# Side-chain replacements in a nanobody against a MIP18 family-like protein

The target, a MIP18 family-like domain-containing protein from Rhodothermales: MATLHAQIADLLRRVNDPELGINIVDLGLIYGLDYDDGDVTVTMSMTTPACPLSHHIKKSMREVLTPIGGIDRVHVDIVWNPAWSPAMMHPDVRPDRFRAPHA

The starting nanobody, numbered sequentially along its chain: QVQLQQSGGGLVQAGGSLRLSCAASGRTFSIYPMGWFRQAPGKEREFVGGISGSGGTTTYADSVRGRFTISRDDAKATVYLQMNSLKPEDTAVYYCATILNPALEISDKFVSIWGQGTQVTVSS

Here is the predicted structure of the unmutated complex.
Amino acid sequence: MATLHAQIADLLRRVNDPELGINIVDLGLIYGLDYDDGDVTVTMSMTTPACPLSHHIKKSMREVLTPIGGIDRVHVDIVWNPAWSPAMMHPDVRPDRFRAPHA
Amino acid sequence: QVQLQQSGGGLVQAGGSLRLSCAASGRTFSIYPMGWFRQAPGKEREFVGGISGSGGTTTYADSVRGRFTISRDDAKATVYLQMNSLKPEDTAVYYCATILNPALEISDKFVSIWGQGTQVTVSS
């Protein structure tokens, strides 16, 4: 049986960054998930500090998560340290322009 | 999609050894860092050690360095915690964890998915 953390992460794959068209999990934006007594806290970053779409992403996250039984509130903590980088992307979704050369 | 299933805990005499297993399901186990945490009764959860994705670089808390070893078997999608020279103060519930970000390091702030926990009891 999937843990609630795993179910939350799977649902967050339905939320896309609208500029890149990549889901926020495979983009590497999810830094942490915490669940306590009906409260989900998502610790995440954005691809740039000036991203105007953070409200849209937060709204989409609440829309995919709130129908699950056992989730009363979703808290989104945006963090900027460490800064997001393309190395955080899942390799299957990383565009060629973001591929690291040799490690 | 990524689930962590733990096994291998139990009761052991001081000085003994145990190996904990944490099997991941889902795609791409090998790219994500994995780690181990523990929580003793009445204490905060503490970091035990971690292993990076590709490359397999390990780190350990000072309290376990030299006694515990983390390894991963990507073919079995499993990470292991080999615990040697166990002491009563190692008694805790042990949790494996991952973060769905190949470039971050696991910490008590940055965990995406926890395993279910495995009790380890070390008797004196």

The binder's CDR3 lies across the target's Y31–L33 strand and reaches P82, A87 and M88. CDR1 sits by target H90 and P91, and framework residues meet the target's first helix. All structures and binding effects here, however plausible, are computed rather than measured. Each round is compared with the working design, the best so far.

## Round 1: L104F

Binder L104, in CDR3, rests against target Y31, P82 and M88. The change to phenylalanine is predicted to hurt. The ring keeps those partners and binder F110 gains target T43, so the contacts do not explain the loss.

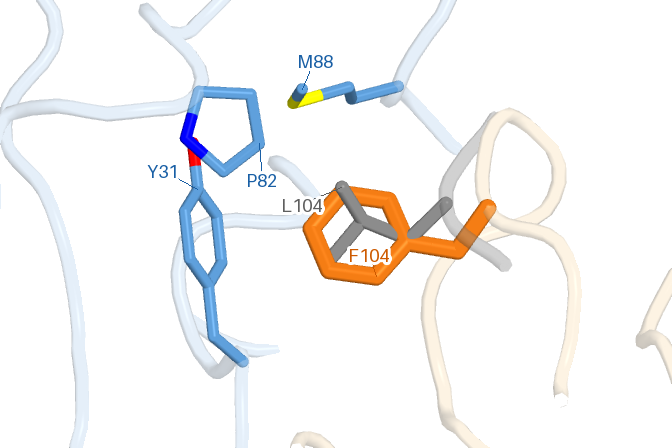
L104F beside target Y31, P82 and M88, with the old side chain gray, the new one orange and target residues blue. Here and below, any dashes link polar atoms that lie close in one sampled model; the text goes by what most predictions agree on, which may be fewer bonds.

## Round 2: S112A

Binder S112, in CDR3, grazes target H5 and I30–L33. With alanine, predicted association is on par with the working design. A112 meets target L33 while binder I99 leaves target Y31, and the replacement is not kept.

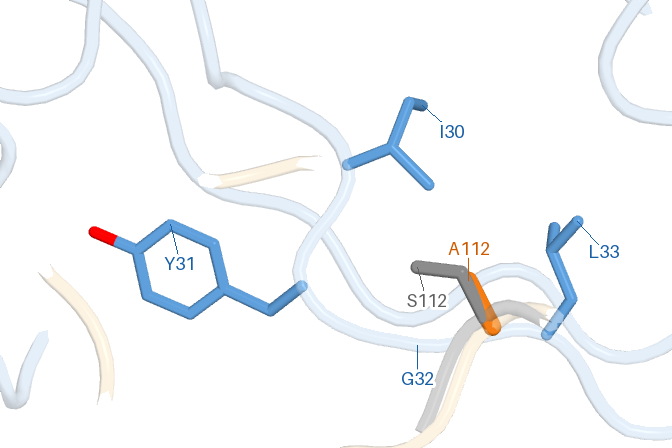
S112A with target I30, Y31, G32 and L33.

## Round 3: Y32S and F110L

Binder Y32, in CDR1, brushes target H90, while F110, in CDR3, lies against target Y31 and P82. Calculations indicate that the pair strongly disfavors complex formation. The pose shifts and L110 retains only target Y31. Binder I31 loses target H90 and P91, and I99 loses target Y31. Either lost ring could be responsible.

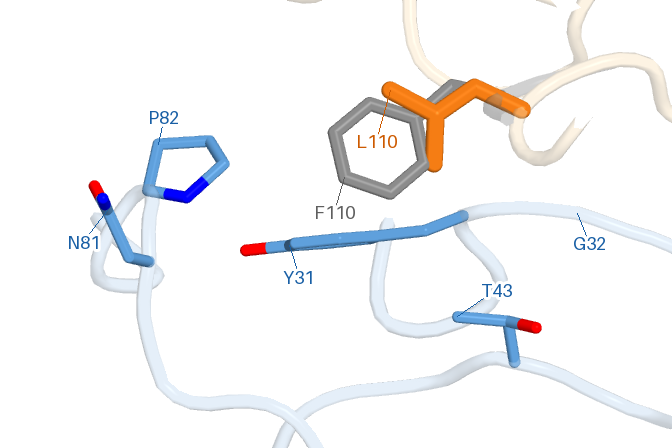
F110L with target Y31, G32, T43, N81 and P82.

## Round 4: S112V

Binder S112 again starts in light contact with the target strand. Valine seems to help predicted binding, and this becomes the working design. V112 nestles against target G32 and L33, and binder Q1 gains target A6, although I99 loses target Y31. The branched, nonpolar side chain probably fills space that serine and alanine leave open.

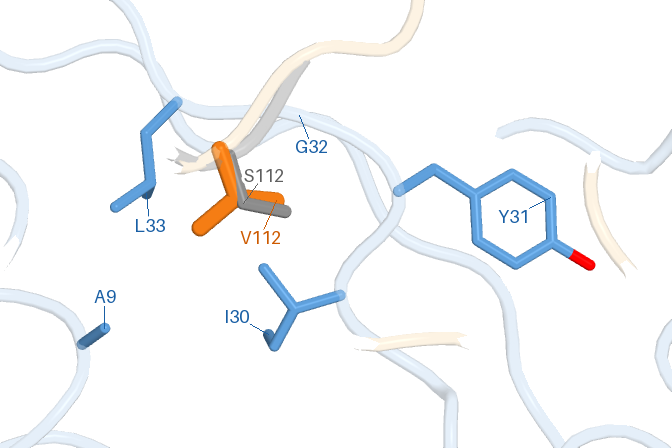
S112V with target A9 and I30–L33.

## Round 5: V111I

Binder V111, in CDR3, forms a backbone-to-backbone hydrogen bond with target L33. With isoleucine, predicted association is disfavored relative to the working design. The bond survives, so the cost may lie in accommodating a larger side chain.

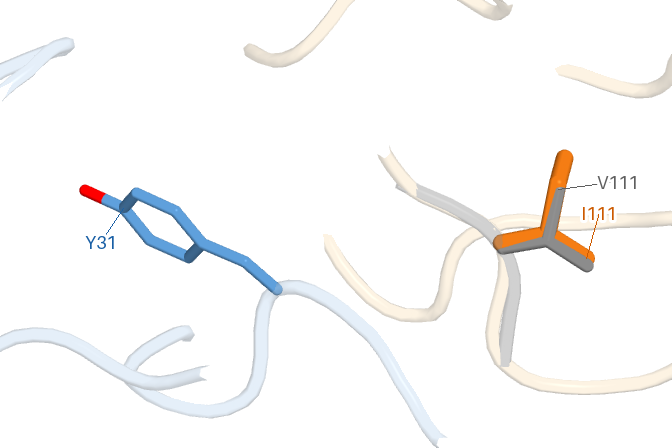
V111I near target Y31.

## Round 6: T57S

Binder T57, in CDR2, has no lasting contact with the target. Calculations indicate that serine is neutral toward complex formation. It also stays clear of the target and is not kept.

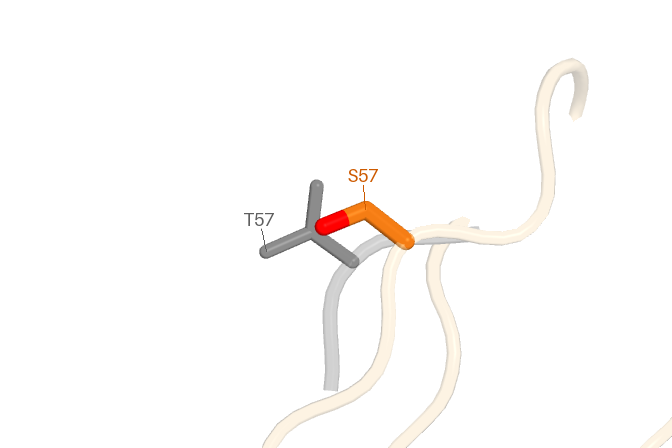
T57S, with no target residue close enough to draw.

## Round 7: Y32M and V111I

Binder Y32 skims target H90, and V111 bonds to the backbone of target L33. Together, the replacements are predicted to hurt badly. The backbone bond remains, but M32 makes no stable contact. Binder F29 displaces I31 at target H90 and P91, and L100 loses target V25. Since V111I alone costs less, Y32M probably adds to the damage.

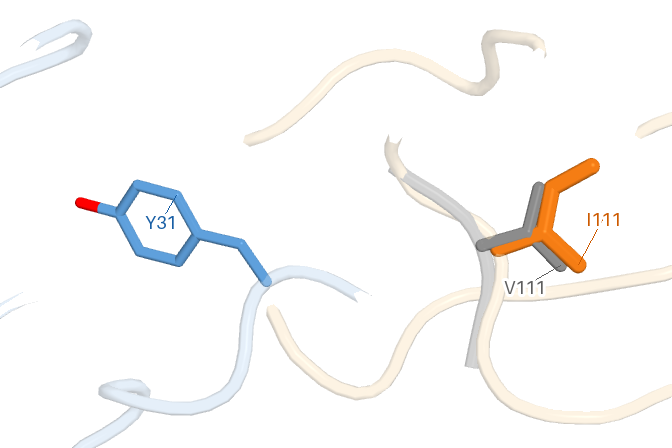
V111I, from the paired replacement, near target Y31.

## Round 8: K109R

Binder K109, in CDR3, just reaches target G32. With arginine, predicted association matches that of the working design, which stands. R109 keeps the positive charge and brushes target Y31, G32, V79 and N81, apparently too lightly to matter.

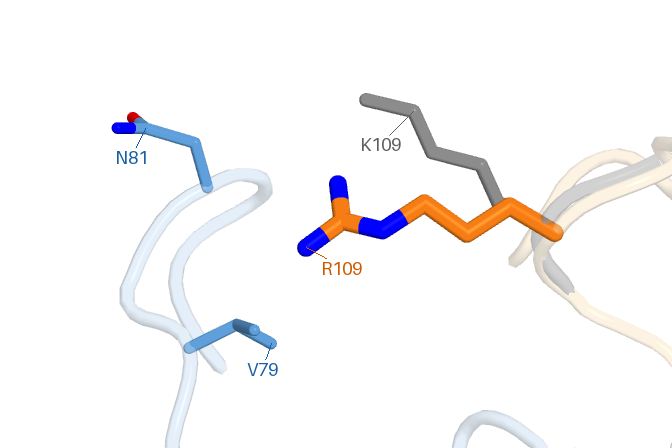
K109R near target V79 and N81.

## Round 9: V111L

Binder V111 is held to target L33 through its backbone. Calculations indicate that leucine disfavors complex formation. That bond persists and binder R27 gains a salt bridge to target D92, but Q1 loses target A6. As with isoleucine, extra bulk may fit poorly.

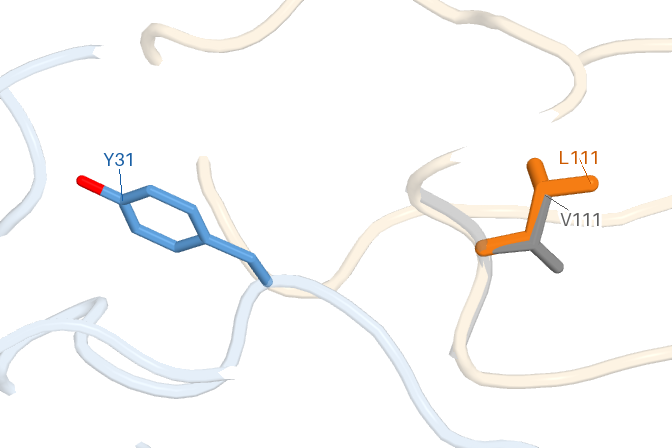
V111L near target Y31.

## Round 10: A103I

Binder A103, in CDR3, sits against target A87 and M88. Isoleucine seems to do nothing for predicted binding and is not kept. It touches the same residues, suggesting room for bulk but no reward for it.

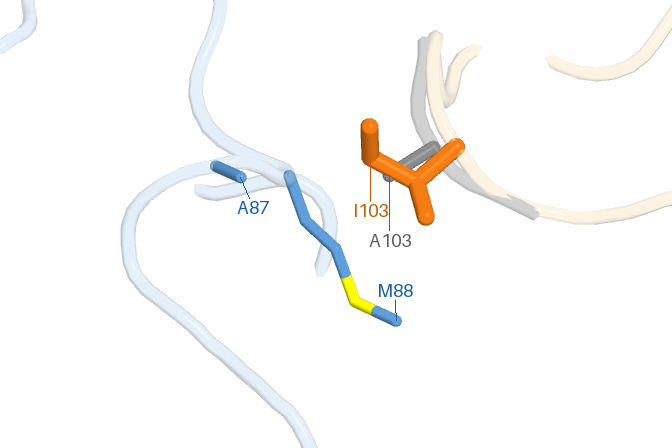
A103I with target A87 and M88.

## Round 11: Y32T

Binder Y32 makes only glancing contact with target H90. With threonine, predicted association is strongly disfavored relative to the working design. T32 has no lasting target contact, binder I31 loses target H90 and P91, and Q1 loses target A6. Tyrosine may therefore act indirectly, by holding CDR1 in position.

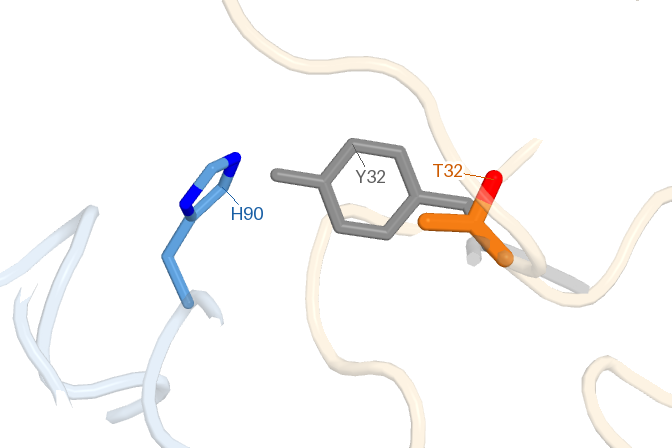
Y32T near target H90.

## Round 12: V111T

Binder V111 pairs its backbone with that of target L33. Calculations indicate that threonine strongly disfavors complex formation. The variant has no reliable pose, so its contacts are uncertain. Threonine resembles valine in shape but swaps a methyl for a hydroxyl, hinting that polarity is unwelcome here.

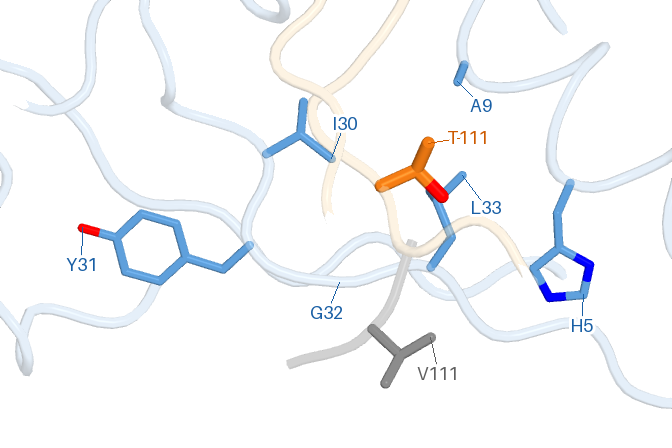
V111T laid onto the earlier design's pose, with target H5, A9 and I30–L33.

## Round 13: R27M and K109R

Binder R27, in CDR1, forms a salt bridge with target D26 and a hydrogen bond with H90, but lies near the target's positively charged R13. Binder K109 grazes target G32. The pair seems to help predicted binding, and both replacements enter the working design.

M27 makes no stable target contact, and R109 only brushes target V79 and N81. Because K109R alone is neutral, R27M is the likelier contributor. Relief of charge repulsion may outweigh the lost polar bonds.

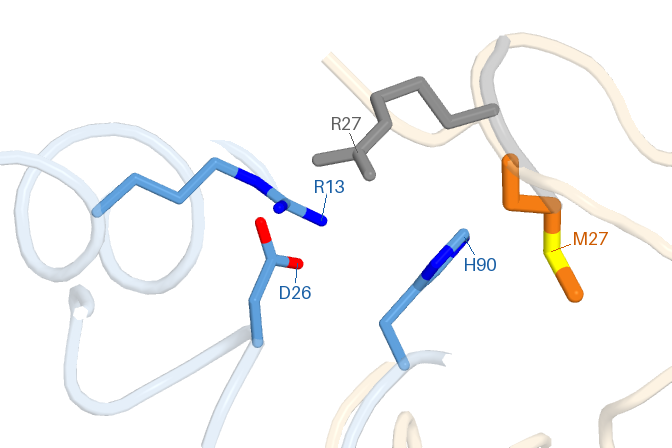
R27M with target R13, D26 and H90.

## Round 14: I99N

In the current model, binder I99, in CDR3, again leans on target Y31. With asparagine, predicted association is favored over the working design, and the replacement is carried forward. N99 only skims target I30 and Y31, so the contacts do not account for the gain.

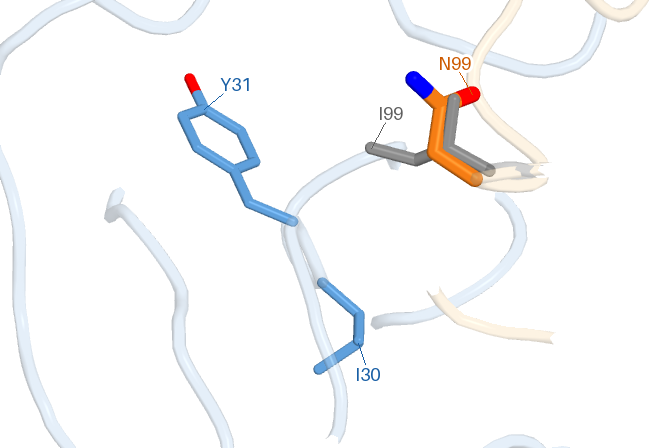
I99N with target I30 and Y31.

## Round 15: N101S

Binder N101, in CDR3, hydrogen-bonds to the backbone of target G28 and rests on M88. Calculations indicate that serine strongly disfavors complex formation. S101 loses the bond and only grazes both residues, probably because it is too short.

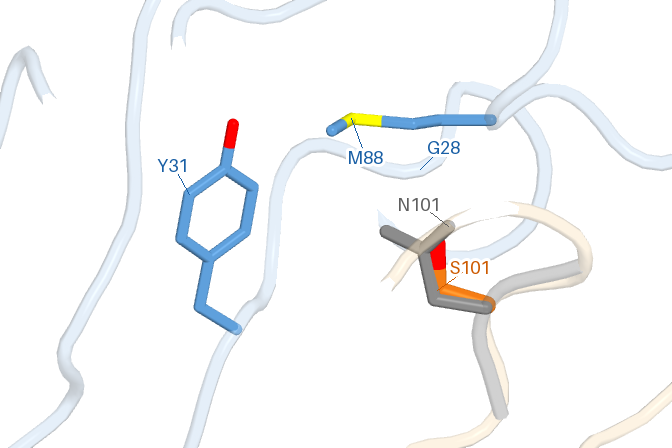
N101S with target G28, Y31 and M88.

## Round 16: N99K and V111T

Binder N99 lightly touches target I30 and Y31, and V111 bonds to the backbone of target L33. The two replacements are predicted to hurt severely. K99 brushes target Y31, T111 still bonds to the L33 backbone, and binder Q3 gains target A2. However, binder Q1, L104 and V112 lose target A6, P82 and G32, respectively. V111T alone is heavily penalized in round 12, so lysine's share is unclear.

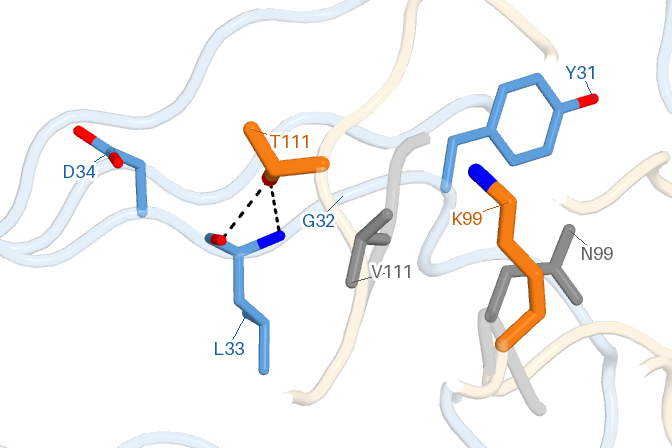
V111T and N99K with target Y31–D34.

## Round 17: N101H and L104I

Binder N101 engages target G28 and M88, while L104 lies against target Y31, P82 and M88. With both replaced, predicted association falls far below that of the working design. H101 keeps the hydrogen bond and adds target Y31, and I104 keeps leucine's partners. Yet binder P102 loses target M88 and A103 loses target A87. The new shapes may displace the loop, though neither can be blamed alone.

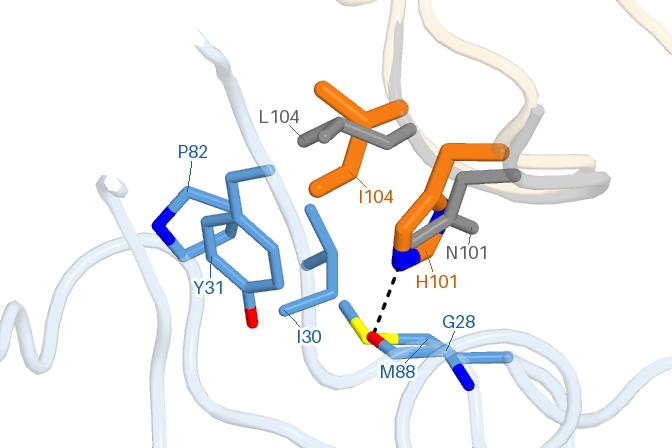
N101H and L104I with target G28, I30, Y31, P82 and M88.

## Round 18: Y32H

Binder Y32 sits at the fringe of target H90. Calculations indicate that histidine strongly disfavors complex formation. H32 makes no lasting contact, binder T28 and I31 both lose target H90, and A103 loses target A87. A smaller, more polar ring apparently cannot support CDR1 as tyrosine does.

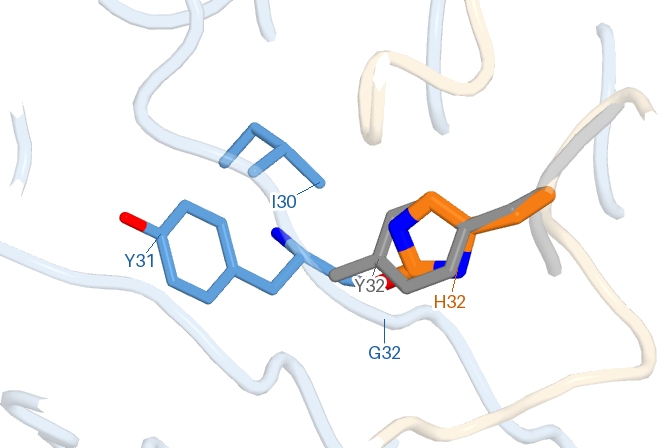
Y32H with target I30, Y31 and G32, the old binder laid onto the new pose.

## The resulting design

The best design comes from round 14 and carries R27M, I99N, K109R and S112V. It is predicted to bind far better than the starting nanobody, and its interface is modelled with confidence.

Its sequence: QVQLQQSGGGLVQAGGSLRLSCAASGMTFSIYPMGWFRQAPGKEREFVGGISGSGGTTTYADSVRGRFTISRDDAKATVYLQMNSLKPEDTAVYYCATNLNPALEISDRFVVIWGQGTQVTVSS

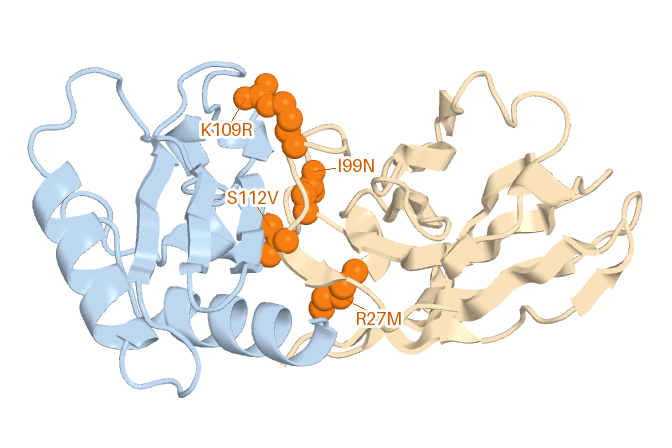
The whole final complex, with the target pale blue, the binder pale orange and side chains that differ from the start as orange spheres.

## What this target wants

The predictions favor a CDR3 fitted closely to the target strand. That means valine at binder 112, against target G32 and L33, and valine at 111, whose backbone bonds to L33. Larger or polar residues at 111 fare worse.

Binder L104 and F110 cover target Y31 and P82 with nonpolar side chains, and a ring at 104 is disfavored. Position 101 favors asparagine, which reaches both the target's G28 backbone and M88. Asparagine also outperforms isoleucine at 99, while the replacements tried at 57, 103 and 109 make little difference on their own.

In CDR1, the predictions favor keeping T28 and I31 against target H90, with Y32 as their likely support, since every variant lacking that tyrosine fares far worse. An uncharged residue at binder 27 also appears preferable, probably because it avoids placing a positive charge beside target R13.